# Stepwise substitutions in a nanobody against ribosomal protein uL29

The target is large ribosomal subunit protein uL29 from unclassified Chloroflexota.

Target sequence: MARKSKQRVDELRGLSDQDLAKELEETYRQIFTARLQLSTRQLANTSLARQTRRQLARIKTIQRERELAALHQAAAGDES

Starting nanobody (VHH), numbered sequentially along the chain: QVQLVESGGGLAQAGGSLRLSCAASGRTDSIYTMAWFRQPPGKEREFVAAGRRDGGKTYYADSVKGRFTISRDNAKNTVYLQMNSLKPEDTAVYYCAATRFLTLTQRELYLYWGQGTQVTVSS

Co-folded model of the target and the binder:
């Protein structure tokens, strides 16, 4: 349970910024597709929909961490 | 909108080899990652190996590293699993899977699945 969630986060942390952005785009696309399928009563896989939303949260957290780290480095470099 | 068809399963002796094939058809231009999963008797489906469309990156479960090799023919939208040094614990239904995601081991993010092919390894 917790171990599997950490593994999923660690897998994402291994992606470059470019690959993480591609994964984010695909995650948004899948969320949109799932909403369309629900509204047309074509929902086939609620587990995929749920896991896609969880994946979005993980990606956003990692991107925010990287953004904050980059701002911190930029601020430290400016003071030097 | 993508169909996956596995072939190559069967019976092997311990120490032997088998080669699995999985052909994708349909809207295959959106597939980025193809993988093999397996379901041993009485167990959950588990990750075996995956390859991305960009070439060079392949990933293996620890239990199969050095024995199994995944390869991919992008022109044919086909993925292969060469299984060497087979052990009885490799006995399982092997499933081909495909996804648009870059993720490799998260079973729940694989969008398309084949019907499976039985691999049985006797001692």
């Amino acid at each position: 349970m917790a171990r599997k969630s950490k593994q999923r986060v660690d897998e994402l942390r291994g992606l470059s910024d470019q690959d993480l952005a591609k994964e984010l785009e695909e995650t948004y696309r899948q969320i949109f597709t799932a909403r369309l399928q629900l509204s047309t009563r074509q929902l086939a896989n609620t587990s995929l929909a749920r896991q896609t939303r969880r994946q979005l949260a993980r990606i956003k957290t990692i991107q925010r961490e990287r953004e904050l780290a980059a701002l911190h480095q930029a601020a430290a470099g400016d003071e030097s | 909108q993508v169909q996956l068809v596995e072939s190559g399963g069967g019976l092997a002796q311990a120490g032997g080899s088998l080669r699995l094939s999985c052909a994708a058809s349909g809207r295959t231009d959106s597939i980025y990652t193809m993988a093999w999963f397996r379901q041993p008797p009485g167990k959950e489906r588990e990750f075996v190996a995956a390859g991305r469309r960009d070439g060079g990156k392949t990933y293996y479960a620890d239990s199969v590293k050095g024995r199994f090799t995944i390869s991919r023919d992008n022109a044919k939208n086909t993925v292969y699993l060469q299984m060497n040094s087979l052990k009885p614990e490799d006995t399982a239904v092997y499933y081909c899977a495909a996804t648009r995601f870059l993720t490799l081991t998260q079973r729940e993010l694989y969008l398309y699945w084949g019907q499976g092919t039985q691999v049985t390894v006797s001692s």

Every structure and binding outcome here is a prediction, with no affinity measurement behind it.

## Step 1: Isoleucine in place of Thr105

With isoleucine in place of Thr105 in CDR3, predicted binding improves on the starting nanobody, and this becomes the working design. The start has no reliable pose, so there are no old contacts to compare. Ile105 lies against target Gln7 and Glu11, and its backbone hydrogen-bonds to Glu11. The larger, nonpolar side chain probably covers the methylene stems of these helical residues better than threonine can.

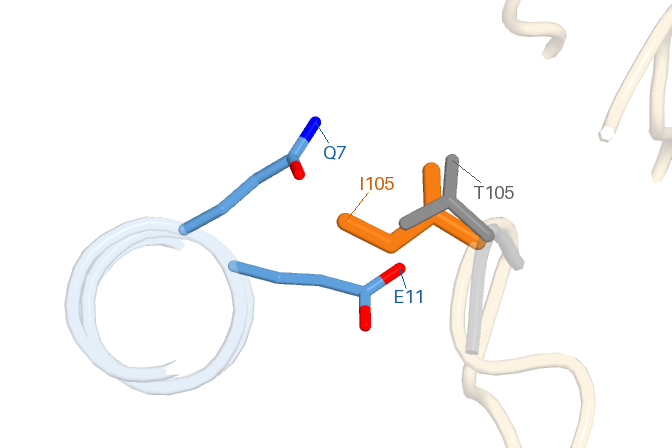
Isoleucine (orange) in place of Thr105 (gray), with target Gln7 and Glu11 (blue). These views use one predicted model apiece and draw its polar contacts as dashes; only those that persist from model to model count as bonds in the text.

## Step 2: Serine in place of Leu109

Here serine in place of Leu109 lowers predicted binding sharply. The CDR3 leucine rests against target Gln55, whereas the variant finds no dependable pose. Serine probably offers too little nonpolar surface to replace that contact, and the leucine stays.

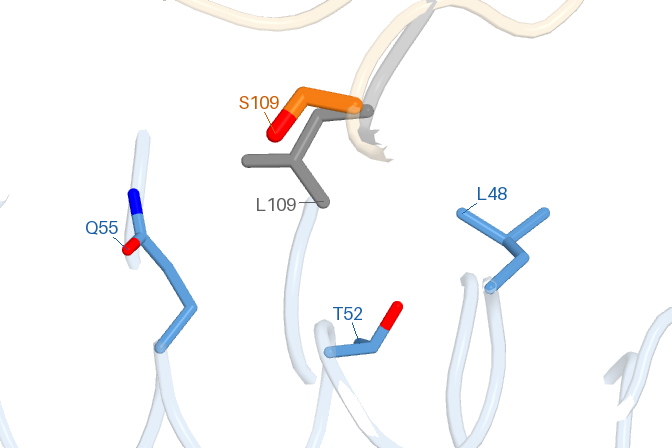
Serine in place of Leu109, overlaid on the earlier pose, with target Leu48, Thr52 and Gln55.

## Step 3: Tyrosine in place of Phe101

The call for tyrosine in place of Phe101 is that predicted binding is down. The CDR3 phenyl ring lies along a target helix, over Glu23, Glu26, Thr27 and Gln30; with tyrosine, the pose becomes uncertain. The added hydroxyl may lack room or a hydrogen-bonding partner. Phenylalanine is kept.

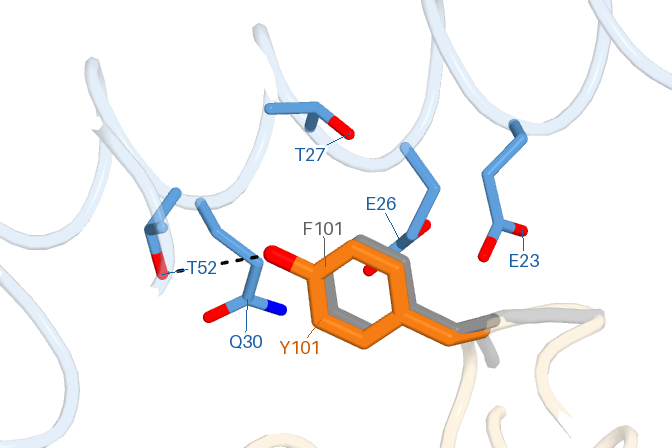
Tyrosine in place of Phe101, with target Glu23, Glu26, Thr27, Gln30 and Thr52.

## Step 4: Arginine in place of Leu109

With arginine in place of Leu109, modelled binding is much weaker than in the working design. Again the leucine's contact with target Gln55 gives way to an unsettled pose. Both a small polar residue and a long charged one fare badly, which suggests that this position needs nonpolar bulk. Leu109 remains.

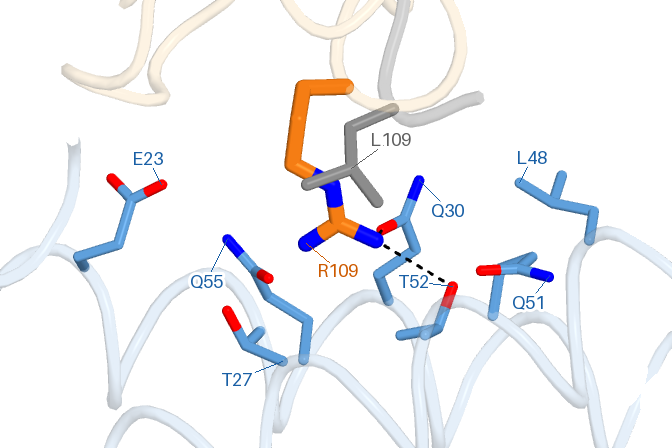
Arginine in place of Leu109, with target residues including Leu48, Gln51, Thr52 and Gln55.

## Step 5: Aspartate in place of Gln106

Here aspartate in place of Gln106 lowers predicted binding. The CDR3 glutamine leans on target Arg8 and hydrogen-bonds to Gln55, while the variant cannot be placed reliably. An acid near arginine looks attractive, but a carboxylate is costly to desolvate and cannot donate hydrogen bonds as an amide can. Either could matter, and glutamine stays.

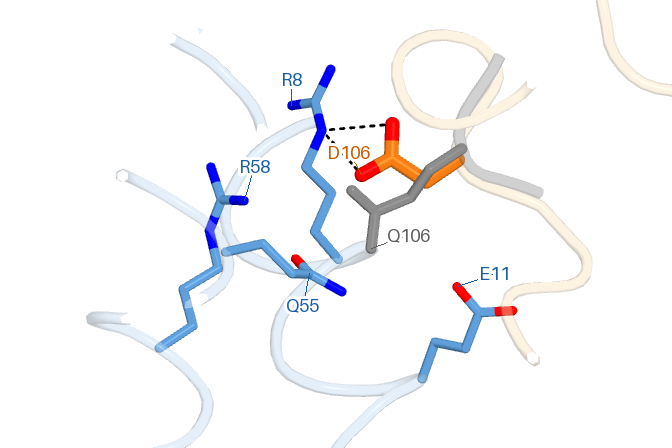
Aspartate in place of Gln106, with target Arg8, Glu11, Gln55 and Arg58.

## Step 6: Threonine in place of Arg100, glutamate in place of Arg107

For threonine in place of Arg100 together with glutamate in place of Arg107, both in CDR3, the call is that predicted binding is far up. Both enter the working design.

Arg100 lies against target Glu26 and forms a salt bridge with it, but also comes close to the like-charged Arg29. Thr100 keeps the packing and hydrogen-bonds to Glu26 and Gln30. Arg107 has no persistent contact, and Glu107 only grazes target Arg8. Nearby, binder Gln106 gains a hydrogen bond to target Arg58. Less repulsion from the target's arginines is a plausible explanation, though neither substitution can be credited alone.

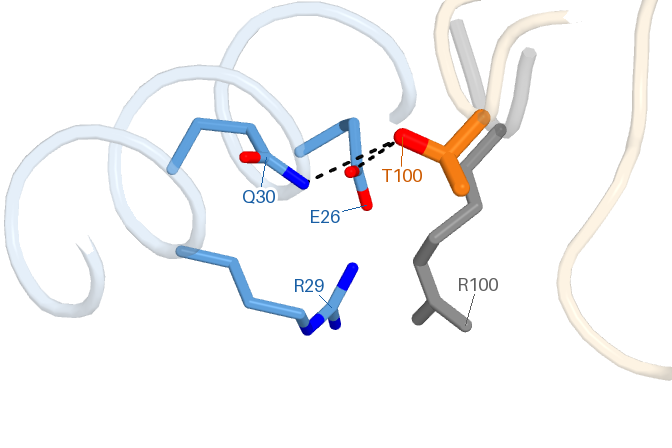
Threonine in place of Arg100, with target Glu26, Arg29 and Gln30.

## Step 7: Serine in place of Gly56

With serine in place of Gly56, predicted binding is essentially unchanged. This CDR2 position makes no lasting contact with the target as either residue, so the added hydroxyl has little to act on. The working design keeps glycine.

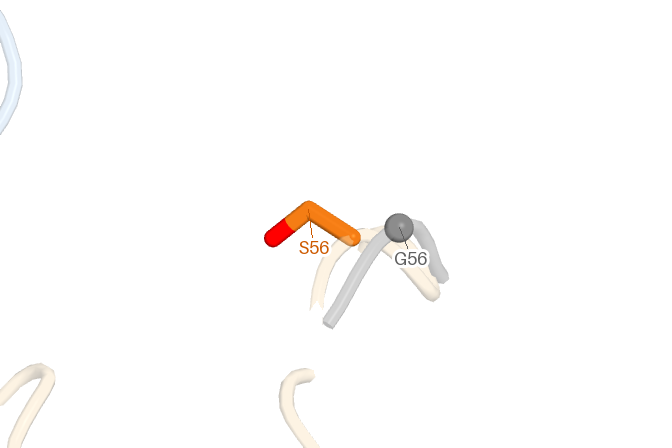
Serine in place of Gly56, with no target residue near enough to draw.

## Step 8: Histidine in place of Leu102

Here histidine in place of Leu102 lowers predicted binding a great deal. The CDR3 leucine nestles against target Asp19, Lys22 and Glu23, with a backbone hydrogen bond to Glu23. Histidine keeps that bond but packs only against Lys22. Although these residues are charged, their carbon stems apparently suit a branched hydrocarbon better than a flat, polar ring. Leucine is retained.

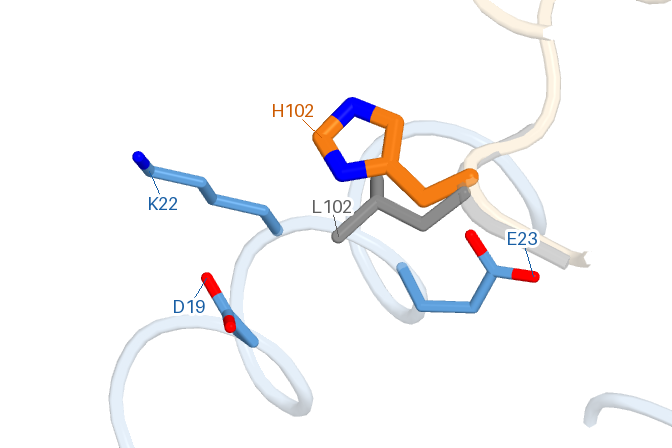
Histidine in place of Leu102, with target Asp19, Lys22 and Glu23.

## Step 9: Glycine in place of Thr100

The call for glycine in place of Thr100 is that computed binding is down. Threonine's hydrogen bonds to target Glu26 and Gln30 disappear, leaving a glancing contact with Glu26, and binder Gln106 loses its bond to target Arg58. Threonine, which stays, thus seems to do more than avoid a positive charge: it supplies a useful hydroxyl and may steady the loop.

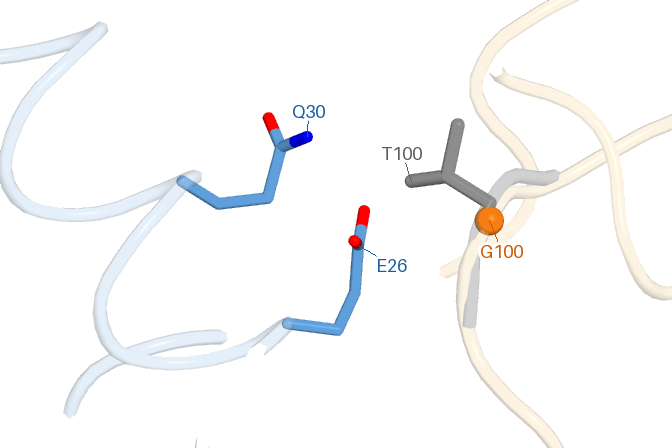
Glycine in place of Thr100, with target Glu26 and Gln30.

## Step 10: Valine in place of Phe101, aspartate in place of Leu102

With valine in place of Phe101 and aspartate in place of Leu102, predicted binding is greatly weakened. The original pair covers the target helix from Asp19 to Gln30, and the variant has no trustworthy pose. Valine has much less surface than a phenyl ring, and aspartate would bring negative charge beside target Asp19 and Glu23. Their effects cannot be separated, and neither is kept.

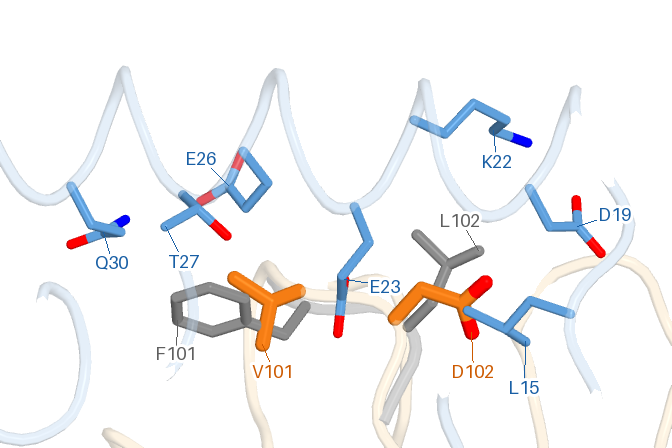
Valine in place of Phe101 and aspartate in place of Leu102, overlaid on the earlier pose, with target residues including Asp19, Lys22, Glu23, Glu26 and Gln30.

## Step 11: Asparagine in place of Gln106

Here asparagine in place of Gln106 raises predicted binding and joins the working design. Glutamine rests on target Arg8 and reaches out to hydrogen-bond with Gln55 and Arg58. Asparagine gives up those bonds and forms one with Arg8, while still lying against it. Perhaps the shorter amide is better placed and has less flexibility to lose on binding.

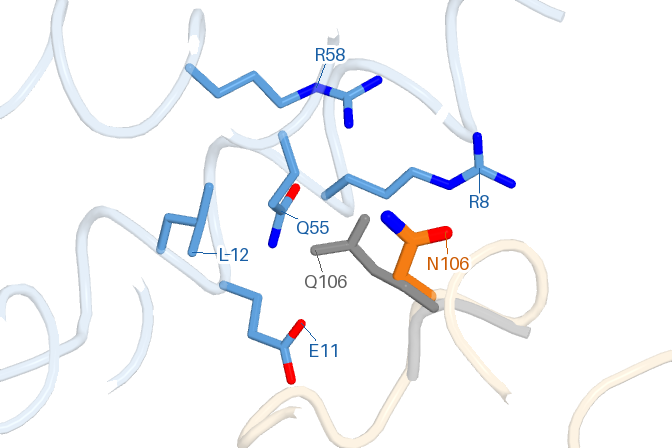
Asparagine in place of Gln106, with target residues including Arg8, Gln55 and Arg58.

## Step 12: Serine in place of Leu102

The call for serine in place of Leu102 is that predicted binding is far down. Serine keeps the backbone bond to target Glu23 and adds a side-chain one, but the packing on Asp19, Lys22 and Glu23 is gone. Binder Thr103 also loses its backbone bond to target Glu23, and binder Tyr32 its hydrogen bond to target Lys22. As with histidine, a polar group seems a poor exchange for nonpolar coverage, so leucine stays.

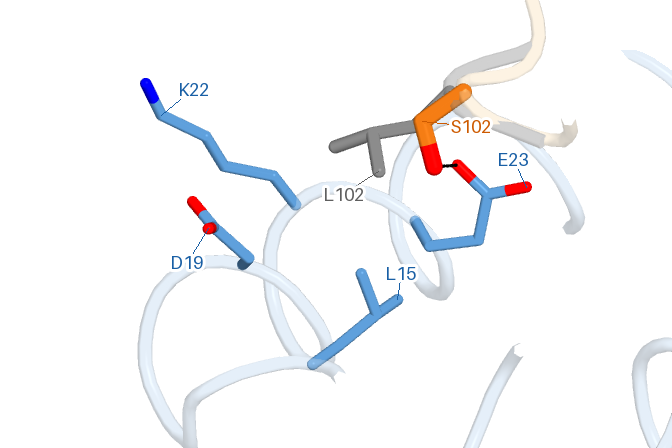
Serine in place of Leu102, with target Leu15, Asp19, Lys22 and Glu23.

## Step 13: Methionine in place of Glu108

With methionine in place of Glu108, modelled binding is about level with the working design. The CDR3 glutamate lies against target Arg8 and Gln51 and forms a salt bridge with Arg8; methionine keeps only the Gln51 contact. This particular bridge may be worth little once desolvation and side-chain ordering are paid for. Methionine is not adopted.

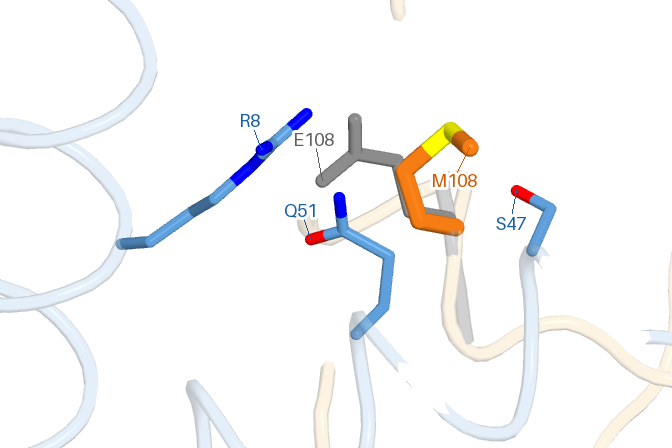
Methionine in place of Glu108, with target Arg8, Ser47 and Gln51.

## Step 14: Glutamine in place of Glu107

Here glutamine in place of Glu107 keeps predicted binding roughly steady. Glutamate only brushes target Lys4 and Arg8, and glutamine makes no persistent contact. The bond from binder Tyr32 to target Lys22 also goes, at no evident cost. Negative charge at 107 appears dispensable in this setting, though the working design keeps it.

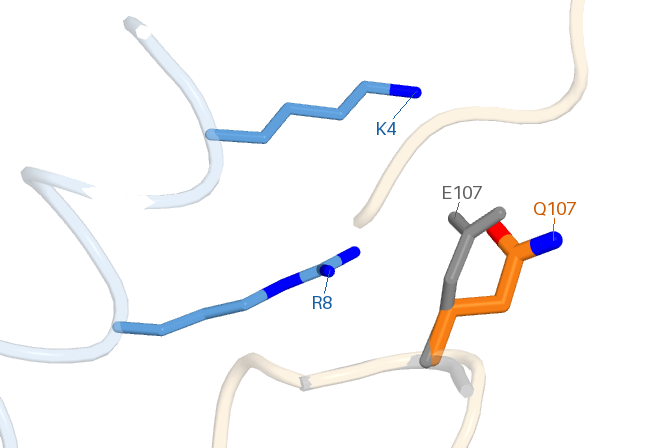
Glutamine in place of Glu107, with target Lys4 and Arg8.

## Step 15: Arginine in place of Thr100, threonine in place of Ile105

For arginine in place of Thr100 with threonine in place of Ile105, both starting residues, the call is that predicted binding is far down. Arg100 forms a salt bridge with target Glu26 and a hydrogen bond to Gln30, but lacks threonine's packing on Glu26. Thr105 keeps the backbone bond to target Glu11 while losing isoleucine's packing on Gln7 and Glu11. Poorer fit at either site could be responsible, and neither reversion is carried forward.

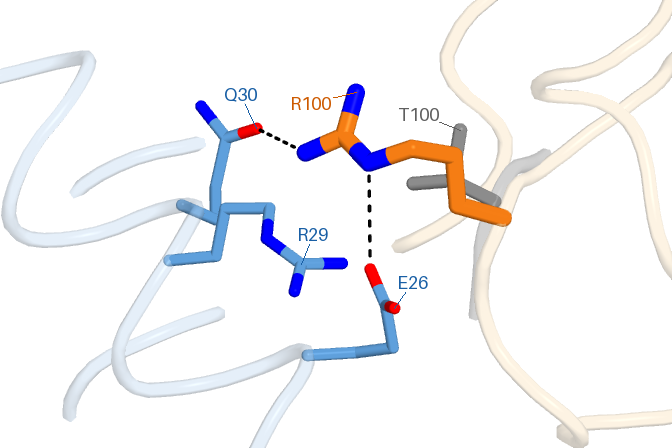
Arginine in place of Thr100, with target Glu26, Arg29 and Gln30.

## Step 16: Aspartate in place of Glu108

With aspartate in place of Glu108, predicted binding improves, and the working design takes it on. Aspartate keeps the salt bridge to target Arg8 and the contact with Gln51, but no longer packs against Arg8; binder Tyr32 loses its bond to target Lys22. The contacts alone do not explain the gain. A shorter side chain may make the bridge with less ordering, turning a marginal interaction into a useful one.

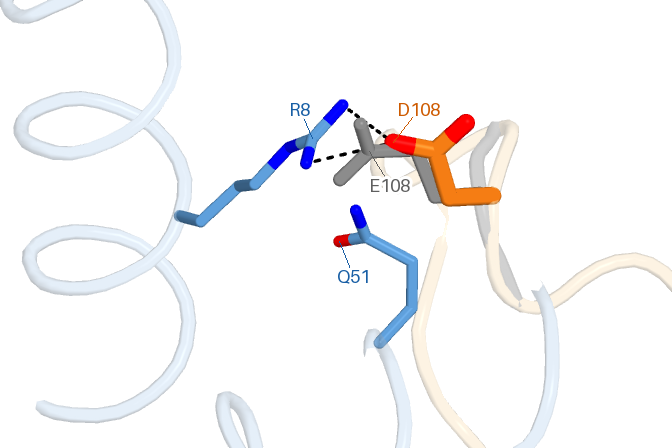
Aspartate in place of Glu108, with target Arg8 and Gln51.

## Step 17: Arginine in place of Lys57

Here arginine in place of Lys57 leaves predicted binding about where it is. Neither side chain at this CDR2 position stays in touch with the target, and the positive charge is conserved. Lysine remains.

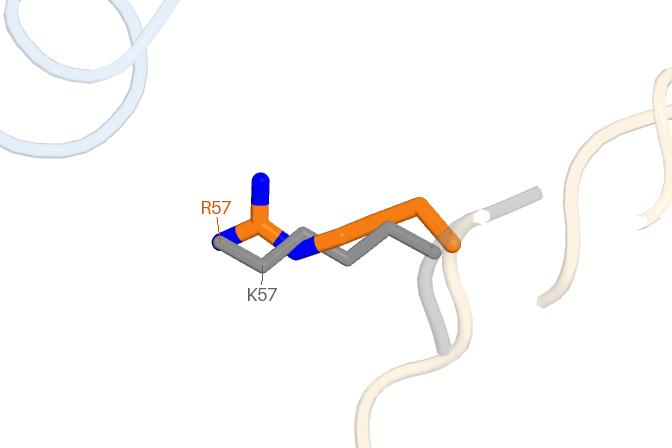
Arginine in place of Lys57, with no target residue near enough to draw.

## Step 18: Leucine in place of Phe101

The call for leucine in place of Phe101 is that predicted binding is steeply down. Leucine still touches target Glu23 and Glu26 but loses Thr27 and Gln30, and binder Thr100 loses its hydrogen bond and packing with Glu26. A new contact between binder Leu109 and target Thr52 does not compensate. Taken with tyrosine, this suggests that the site wants the breadth of a ring without a polar tip. Phenylalanine stays.

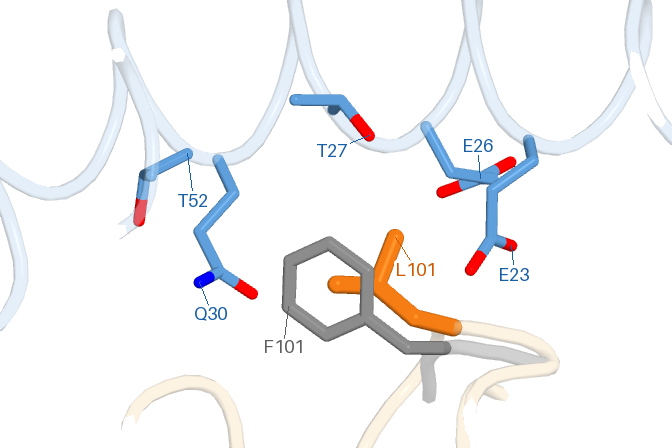
Leucine in place of Phe101, with target Glu23, Glu26, Thr27, Gln30 and Thr52.

## Step 19: Aspartate in place of Asn106

With aspartate in place of Asn106, computed binding weakens. Both residues lie against target Arg8, and the hydrogen bond to it becomes a salt bridge, so the contacts give no obvious reason. Binder Asp108 already pairs with Arg8, and another acid next to Glu107 and Asp108 may cost more in repulsion and desolvation than it returns. Aspartate has now trailed both amides at this position, and asparagine is kept.

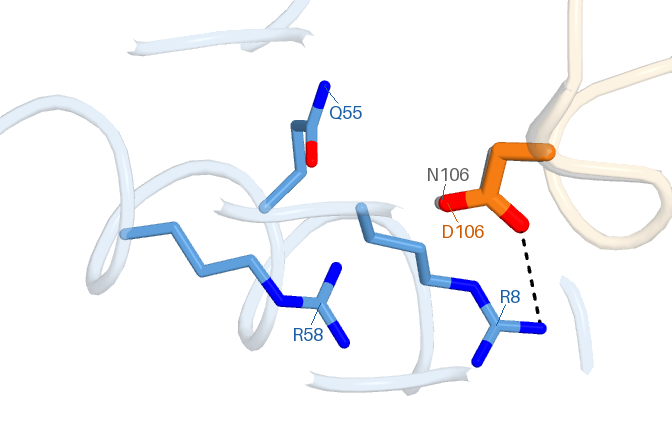
Aspartate in place of Asn106, with target Arg8, Gln55 and Arg58.

## The resulting design

The best design overall is the one from step 16, carrying Thr100, Ile105, Asn106, Glu107 and Asp108. Its predicted binding is far better than the start's, and its interface is modelled with confidence.

Final sequence: QVQLVESGGGLAQAGGSLRLSCAASGRTDSIYTMAWFRQPPGKEREFVAAGRRDGGKTYYADSVKGRFTISRDNAKNTVYLQMNSLKPEDTAVYYCAATTFLTLINEDLYLYWGQGTQVTVSS

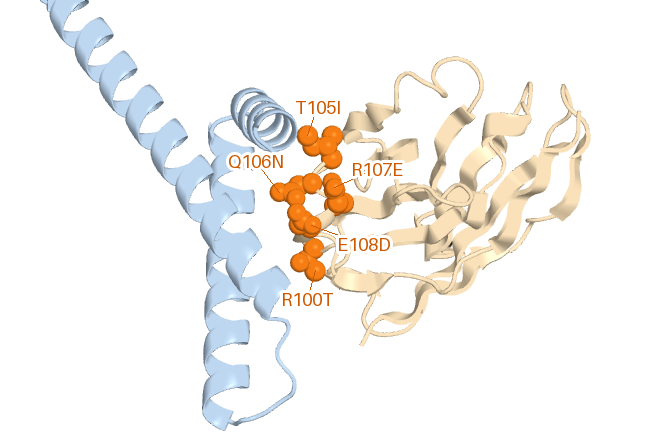
The final complex, with the target in pale blue, the nanobody in pale orange and the side chains that differ from the start as orange spheres.

## What this target wants from a binder

The predictions favor a CDR3 that lays nonpolar side chains across the target's largely polar helices. Binder Phe101 covers target Glu23, Glu26, Thr27 and Gln30, and Leu102 covers Asp19, Lys22 and Glu23. Ile105 rests on target Gln7, Arg8 and Glu11, and Leu109 on Gln51 and Gln55. Binder Leu111, never varied, lies against target Leu48. Hydrogen bonds from binder residues 102 to 105, mostly through the backbone, tie the loop to target Glu11 and Glu23.

For polar contacts, the predictions favor short side chains: threonine at 100 for target Glu26, and a neutral asparagine at 106 with an aspartate at 108 for target Arg8. Binder Glu107 pairs with target Lys4 in the final model, although glutamine does about as well where it is tried. The conservative substitutions at CDR2 positions 56 and 57 make little difference.

The changes to avoid, by these predictions, are shrinking or hydroxylating the ring at 101, putting polar residues at 102 or 109, removing the side chain at 100, and placing aspartate at 106. An added hydrogen bond or salt bridge is no assurance of better predicted binding, especially when it comes at the expense of packing.